Edits to a minibinder against a Penaeus TESK1-like kinase

Target, dual specificity testis-specific protein kinase 1-like from Penaeus (possibly a single domain of it): MSGEFLGEGLTAKAYLVSLKKEGDAVLKEIRVLRKLKGVGGAPRLLSVCKRPPAFLMEHCCGRTLEDLRCDDTVSGKTLMEVALLVTRQVARLHARGFAHNDVKTDNCVADVSATPFTVRLIDFGNSTRLGESPCYDVDPEGMHLAPELCRSGVATSATDVFSLGTLLKDLMEMRPDDAFPKMLPRLARSACKEEPNRRPSMALFTEALEAVVAKMGGSLI

Starting binder, 84 residues: GKASLVMPNPEYFPKPEIILKVIDELLKDLKKNKDKLKDIKPDEGIEEGVVVGWDFIDTIEELREKFIKKLIKKYPELKEILEK

Predicted structure:
Amino acid sequence: MSGEFLGEGLTAKAYLVSLKKEGDAVLKEIRVLRKLKGVGGAPRLLSVCKRPPAFLMEHCCGRTLEDLRCDDTVSGKTLMEVALLVTRQVARLHARGFAHNDVKTDNCVADVSATPFTVRLIDFGNSTRLGESPCYDVDPEGMHLAPELCRSGVATSATDVFSLGTLLKDLMEMRPDDAFPKMLPRLARSACKEEPNRRPSMALFTEALEAVVAKMGGSLI
Amino acid sequence: GKASLVMPNPEYFPKPEIILKVIDELLKDLKKNKDKLKDIKPDEGIEEGVVVGWDFIDTIEELREKFIKKLIKKYPELKEILEK
Repeated sequence: MSGEFLGEGLTAKAYLVSLKKEGDAVLKEIRVLRKLKGVGGAPRLLSVCKRPPAFLMEHCCGRTLEDLRCDDTVSGKTLMEVALLVTRQVARLHARGFAHNDVKTDNCVADVSATPFTVRLIDFGNSTRLGESPCYDVDPEGMHLAPELCRSGVATSATDVFSLGTLLKDLMEMRPDDAFPKMLPRLARSACKEEPNRRPSMALFTEALEAVVAKMGGSLI
Repeated sequence: GKASLVMPNPEYFPKPEIILKVIDELLKDLKKNKDKLKDIKPDEGIEEGVVVGWDFIDTIEELREKFIKKLIKKYPELKEILEK
């Protein structure tokens, strides 16, 4: 089992973002990973080539949360346990002064093959310090991104909370409505409020999701 | 641990032969960093539950072969260039 390059995500970003500038998205990610040094479950940077930009990083073992949610053998309980771990990694990122700015099921890698589960976040090419404005040249989706961030606003903890809210919606979408406590759709809606000050704080979002997992008979206790 | 290669889409490269240069430069830099990576302590205590430690899984040559094999599987048109 050797490392696989993350070419699809990187390819799509390089293709969409830098049609005029080769490797720019790769270079941005190198800069962020160098500063994070593993914080927030980010893969550690192992080596760098500068021209053209390329890097080796720790292989993130497991499956993306996108793959897991599409696998009907994976229970709704497992999905929410992973979502809670994702939430905690984002909180750690915020505590270090960074926003991820691209939280979605494709960018979360979970190893659920053994207990305890682990989660790594990937694709830090859009990550910034809190209070900085990421530059989104092209946004073919944008539905997971907070509206103020798409309007050239600054990254805050509330912009990642919005994305976590959409992540919860995406996870629920692939399961029956009765698979989850009713608190979960309410939490997701509150996290996706248009006004950032109407969203729960990162701490309140985390607490609410912990309560959801506990009601599902949470094995994470 | 294992290593993942991240690079631009090969279609972005002006010459596909540059891919071998990139891989070799990455592995040369990895060799320089190897001892530093073994001794890295957990990040400054702001990460709960992060188990820090990166074990080199293979020799440098073995990693090179694995990366080339993975690239050929994804981009079969590069086989002749990457195997030379």

The site centres on target strands L46–C49 and A54–E58, with adjoining loops and a nearby strand, V17–K20. The binder's strand pairs with the backbone of target F55 and M57, and its first helix lies along target L46–P52. Structures and binding outcomes alike are computed, and none is measured. Each mutant is compared with its parent, the best design so far. Edits always refer to binder residues.

The first mutant combines L26D, D29N and Y75M. In the first helix, L26 packs against target V48, C49 and A54–L56, while D29 touches target S47 and hydrogen-bonds to the V48 backbone. Loop residue Y75 has no lasting contact. The bottom line is far poorer predicted binding, with no reliable pose. Burying a charge in the greasy patch around binder position 26 is a likely cause, though the edits are not separated.

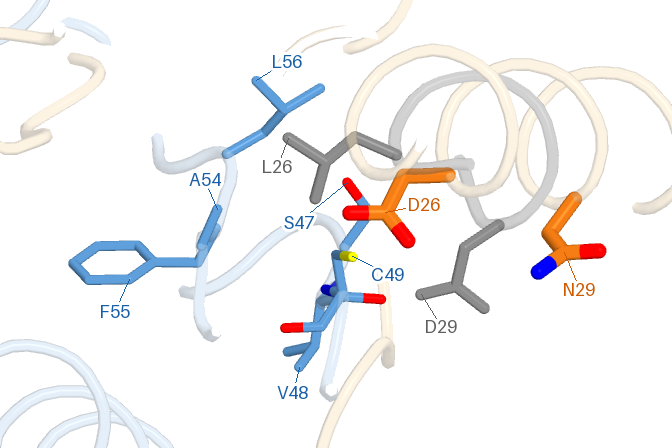
L26D and D29N, overlaid on the parent's pose near target S47–C49 and A54–L56, with old side chains gray, new ones orange and target residues blue. Dashes in these pictures mark polar contacts in a single prediction; the discussion ignores those that don't recur across predictions.

The next mutant carries V6F, D29V and K74M. V6 pairs with the target F55 backbone and packs on F55 and M57, D29 bonds to target V48, and K74, in the second helix, is free of the target. Computationally, the set appears to compromise binding severely. F6 reaches target S18 and K20 but leaves M57, V29 cannot make the side-chain hydrogen bond, and M74 meets target V17 and L19. The first helix loses contacts with target L46 and C49, perhaps displaced by the bulky ring or the missing bond.

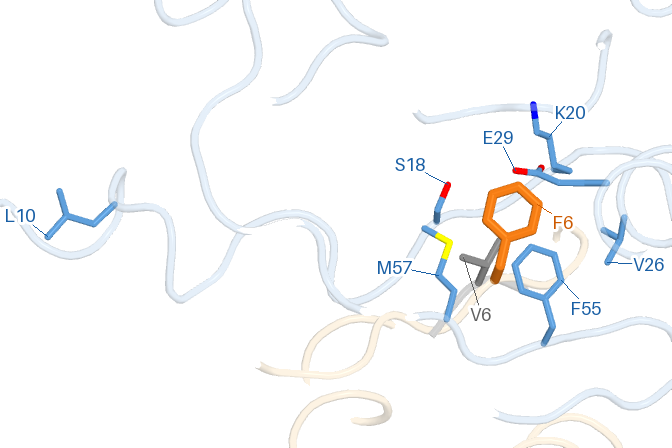
V6F with target S18, K20, F55 and M57.

L5H and E25D alter a strand residue resting on target L56 and a helix residue resting on target C49. The calculations indicate that the pair strongly disfavors complex formation, and no pose is dependable. Histidine is probably a poor partner for leucine, and the shorter aspartate may fall short of the cysteine.

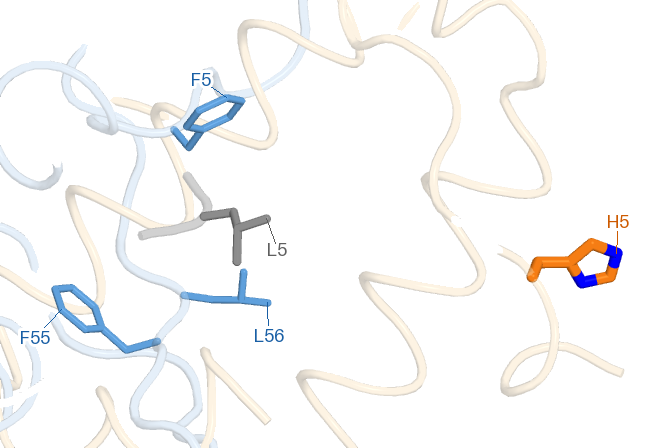
L5H, overlaid on the parent's pose, with target F5, F55 and L56.

Y12F, L26A and L37N change the residues touching target E22, the patch around target V48 and L56, and target L46, respectively. With the parent as baseline, they lower predicted affinity greatly, leaving the binder's placement uncertain. Alanine adds no charge, so lost hydrophobic bulk at position 26 may be harmful in itself, although the other edits could contribute.

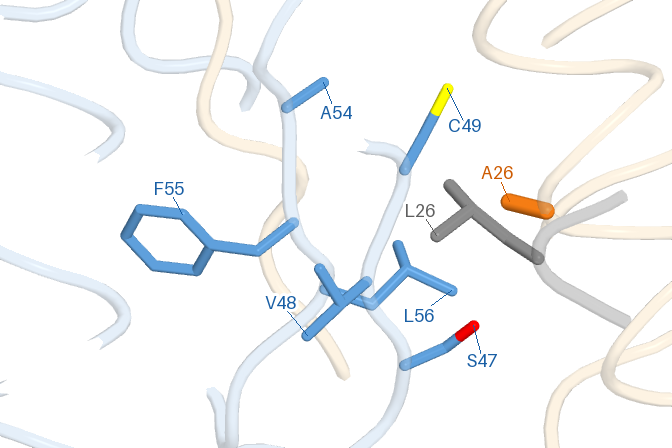
L26A with target S47–C49 and A54–L56.

L5V and E47M replace the leucine on target L56 and a loop glutamate that grazes target R92. This mutant is expected to lose much of its affinity. V5 only brushes its target neighbours, and M47 finds no partner. The binder shifts, and both its L26 and F67 leave target L56, suggesting that valine is too short to hold this nonpolar cluster together.

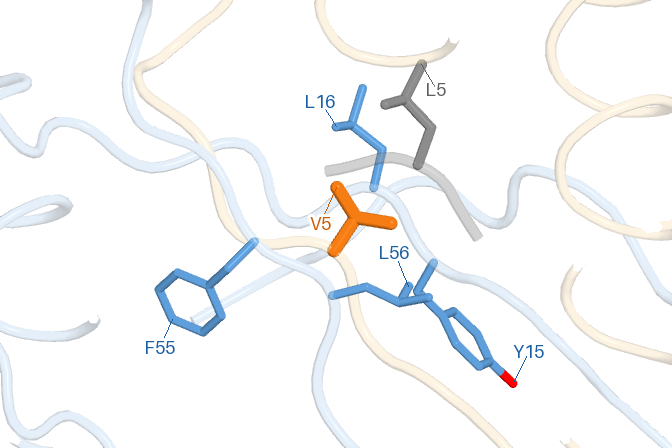
L5V with target Y15, L16, F55 and L56, the parent overlaid on the new pose.

S4M is paired with E44R. Strand residue S4 pairs with the target M57 backbone and hydrogen-bonds to H59, while loop residue E44 has no stable contact. The modelled outcome for target engagement is a loss. M4 keeps the backbone pairing but only packs against target H59, and R44 skims target P116–T118. Removing the hydroxyl that bonded to the histidine plausibly explains the cost.

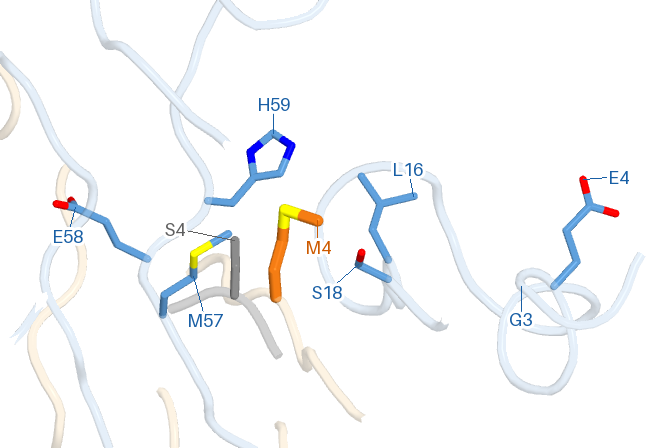
S4M with target L16, S18 and M57–H59.

S4T, N9P and D29N come next. S4 bonds to target M57 and H59, loop residue N9 lacks a regular partner, and D29 touches target S47 and bonds to V48. The net prediction is improved binding, and this mutant becomes the parent. T4 keeps both bonds and adds packing on target Y15, P9 meets target K21, and N29 retains the V48 bond. Binder I57 and F67 also reach target T11 and A14. Threonine suits a strand while preserving the hydroxyl, and proline may stiffen the loop, but the credit cannot be divided. Since D29N is tolerated here, L26D looks more suspect in the first mutant.

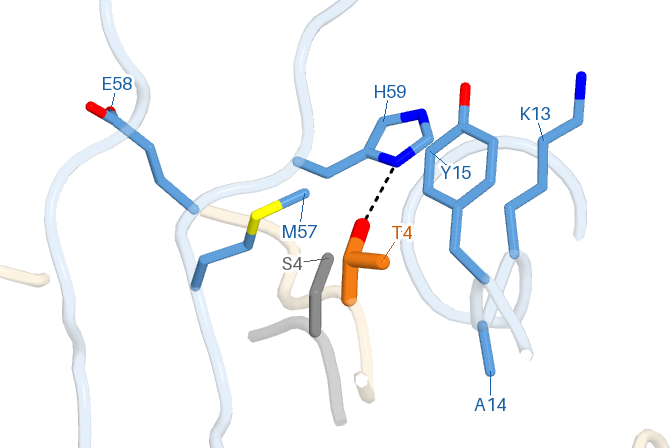
S4T with target Y15 and M57–H59, the previous parent overlaid on the new pose.

M7E and V52S change a strand residue that lightly touches target V26, P53 and A54, and a loop residue that lightly touches target R44. In the model, they appear to damage binding badly, and no convincing pose emerges. Such faint contacts explain little, though a charge on the pairing strand may be hard to bury.

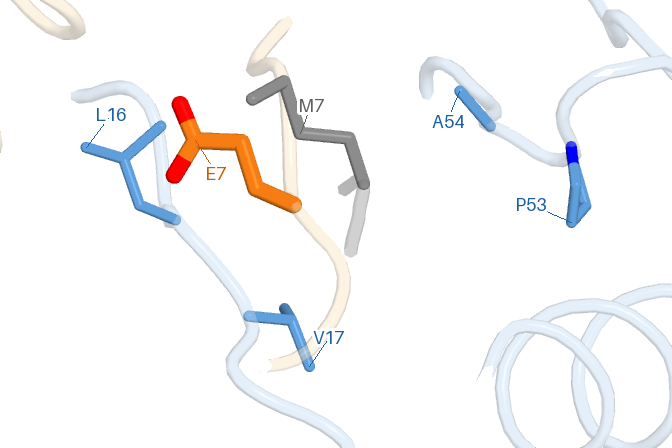
M7E, overlaid on the parent's pose, with target L16, V17, P53 and A54.

Y12H, W54F and L71Y are made together. Y12 grazes target G23, loop residue W54 packs on target L46 and E58, and L71, in the second helix, packs on target L16. The calculations show them strongly disfavoring the complex. H12 only brushes target E22, and neither F54 nor Y71 holds a contact. Phenylalanine may lack tryptophan's reach, and tyrosine may fit poorly in the leucine's place.

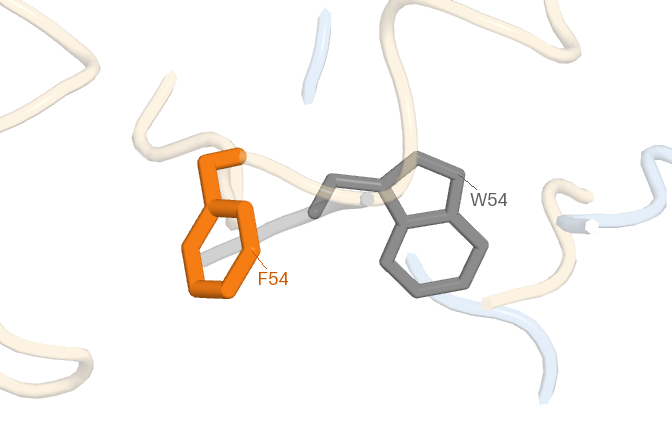
W54F, with the parent overlaid on the new pose and no target residue close enough to draw.

L5F and L71I replace leucines that pack on target L56 and L16, respectively. Relative to the parent, they lower computed affinity. F5 still touches target L56, but I71 loses its contact and binder F67 leaves target A14. Hydrophobicity is preserved, so side-chain shape probably matters at one or both positions.

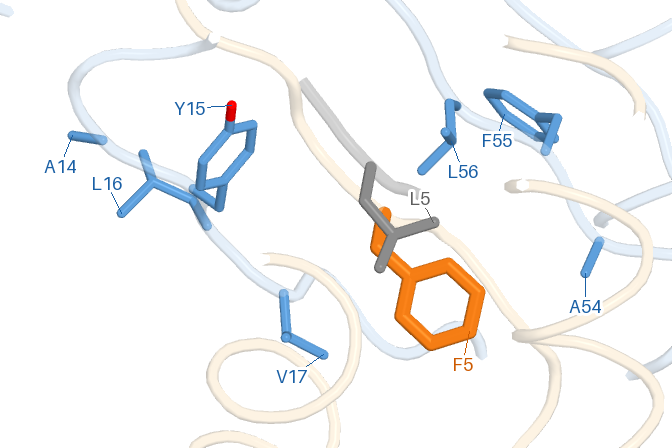
L5F with target A14–V17 and A54–L56.

M7K and F67H alter the methionine near target P53 and A54 and a second-helix phenylalanine lying on target A14 and L56. The mutant is predicted to lose a great deal of affinity and has no trustworthy pose. Both charges at position 7 now accompany large losses, consistent with a need for a nonpolar residue, although H67 also brings polarity to target L56.

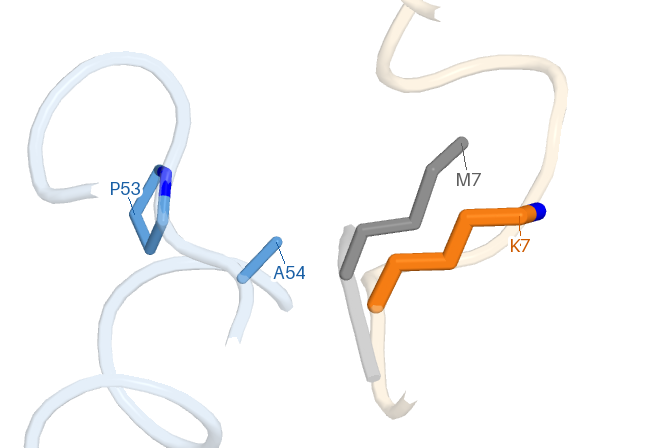
M7K with target P53 and A54.

E25N and L26N change neighbours that touch target C49 and, for L26, the wider patch from S47 to L56. The predicted result is weaker engagement. N25 loses contact. N26 adds a hydrogen bond to target S47 and still touches L56, but gives up V48, C49, A54 and F55. Binder I18 and V22 also lose contacts. The new bond apparently cannot repay the lost packing.

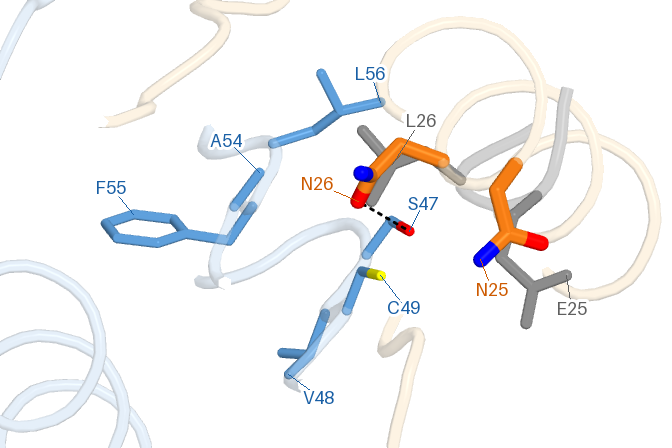
L26N and E25N with target S47–C49 and A54–L56.

Y12F and L26D are combined, at a residue grazing target G23 and one filling the patch around target V48 and L56. The bottom line is much poorer modelled binding, without a credible pose. Y12F is a small change at a marginal contact, so the buried aspartate is the likelier cause.

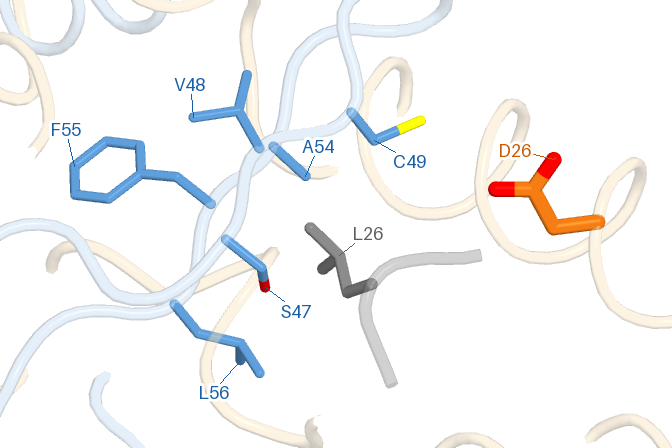
L26D, overlaid on the parent's pose, with target S47–C49 and A54–L56.

V6A and E48R replace the valine on target F55 and M57 and a loop residue away from the target. By calculation, they appear to compromise binding. A6 keeps its pairing and packing with F55 but loses M57, R48 stays unengaged, and peripheral contacts rearrange. Both larger and smaller residues at position 6 give up target M57, suggesting that valine's size suits it.

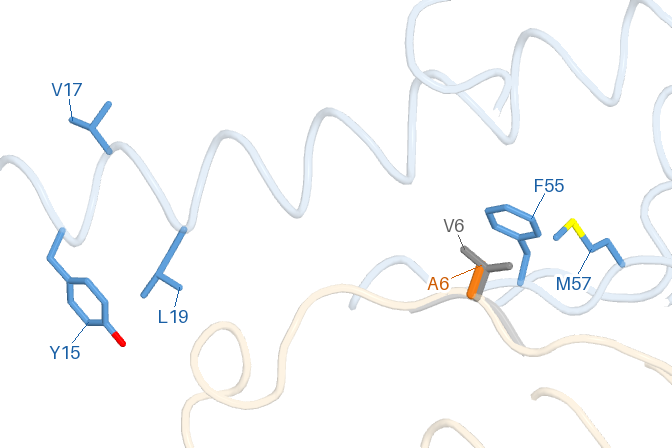
V6A with target Y15, V17, L19, F55 and M57.

V52W and K70M change a loop residue brushing target R44 and a second-helix residue packed on target A14. The calculations indicate that the pair is roughly neutral, and the parent is retained. W52 packs more fully on target R44 and M70 keeps A14, while binder I57 leaves target T11. These positions seem tolerant, or small effects may cancel.

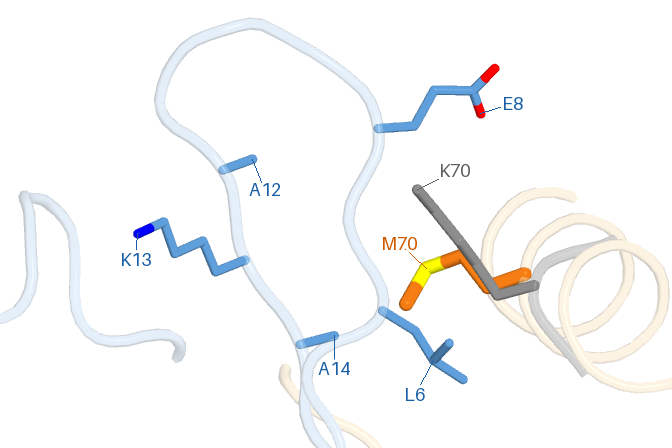
K70M with target L6, E8 and A12–A14.

P8F and L71I replace a loop proline on target V26 and P53 and the leucine on target L16. Against the parent, they sharply lower predicted affinity. F8 lies against target L19, E22 and G23 instead, and I71 again makes no lasting contact. The loss exceeds that of the other L71I mutant, hinting that the proline helps shape the strand's exit.

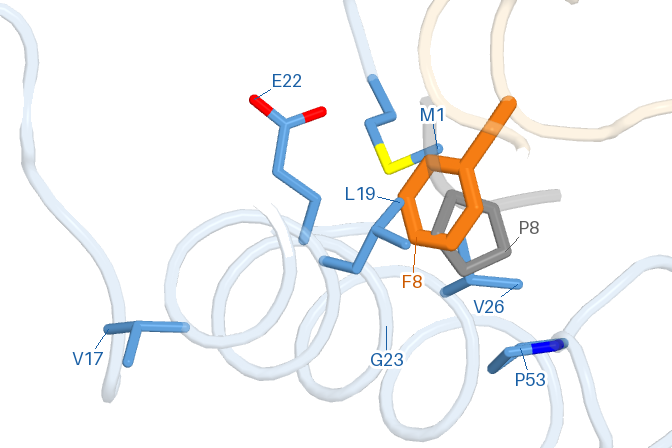
P8F with target L19, E22, G23, V26 and P53.

In L27V, D43K and K70M, the original L27 just reaches target L56, loop residue D43 is unengaged, and K70 packs on target A14. This mutant is expected to lose affinity. V27 and K43 make no steady contact, and M70 moves to target Y15 and L16. K70M was tolerated earlier, which points toward the other edits, but the contacts offer no clear explanation.

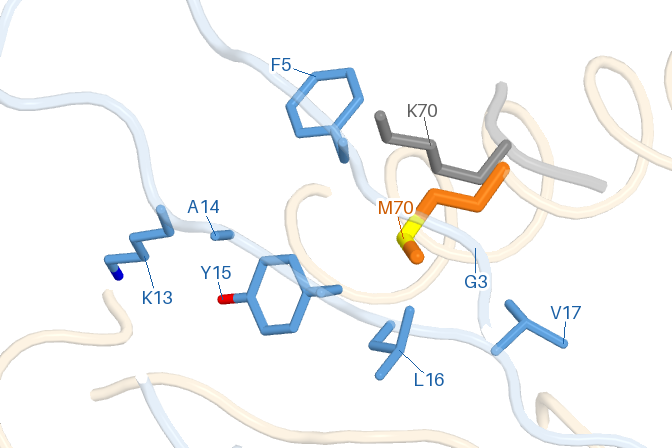
K70M with target K13–V17.

L37E and K74M alter a first-helix residue with no steady contact in this parent and a second-helix residue grazing target L16. The computed outcome is an improvement, and both edits are kept. E37 remains off the target, while M74 packs on target V17 and L19. The pose shifts away from target T11 and A14, with binder T4 bonding to the target Y15 backbone, V6 reaching target K20 and V51 reaching target L46. Methionine plausibly suits the nonpolar strand better than lysine, and glutamate suits an exposed position. Neither is isolated, however, and the same M74 contacts earlier accompanied a large loss alongside V6F and D29V.

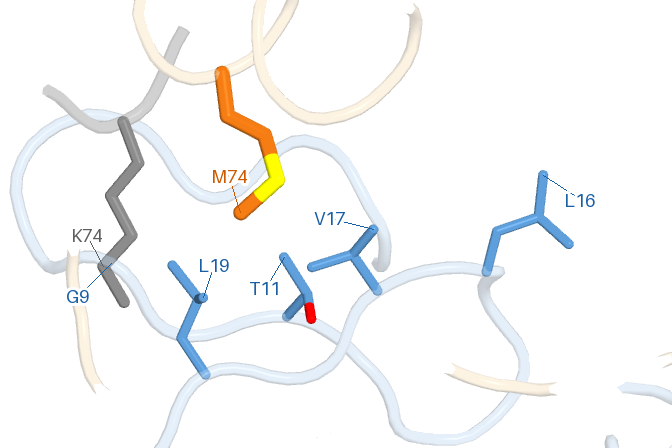
K74M with target L16, V17 and L19.

The best design carries S4T, N9P, D29N, L37E and K74M. It has a confidently modelled interface and is predicted to bind far better than the start: GKATLVMPPPEYFPKPEIILKVIDELLKNLKKNKDKEKDIKPDEGIEEGVVVGWDFIDTIEELREKFIKKLIKMYPELKEILEK

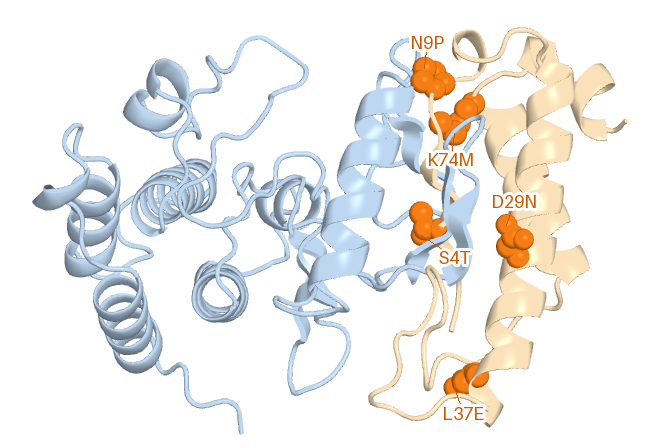
The final complex, with the target pale blue, the binder pale orange and side chains that differ from the start as orange spheres.

The predictions favor a binder strand that pairs on both sides, with target F55 and M57 and with target L16, S18 and K20. Along it they favor a hydroxyl at binder position 4 for target H59, leucine at 5, valine at 6, uncharged methionine at 7 and proline at 8. The first helix is best served by leucine at 26, which with L30 covers the target's nonpolar L46–L56 face, and by side chains at 29 and 33 that hydrogen-bond to the backbone of target V48 and L46. Binder W54 rests on target L46 and E58, while F67, L71 and M74 supply nonpolar cover for target L16, V17, L19 and L56.

The predictions argue against charged or small residues at binder position 26, even a neutral polar one there, charges at 7, size changes at 5 and 6, and replacing W54, F67 or L71. Because every mutant combines edits, these preferences remain inferences, best supported where several substitutions agree, as at positions 5 and 26.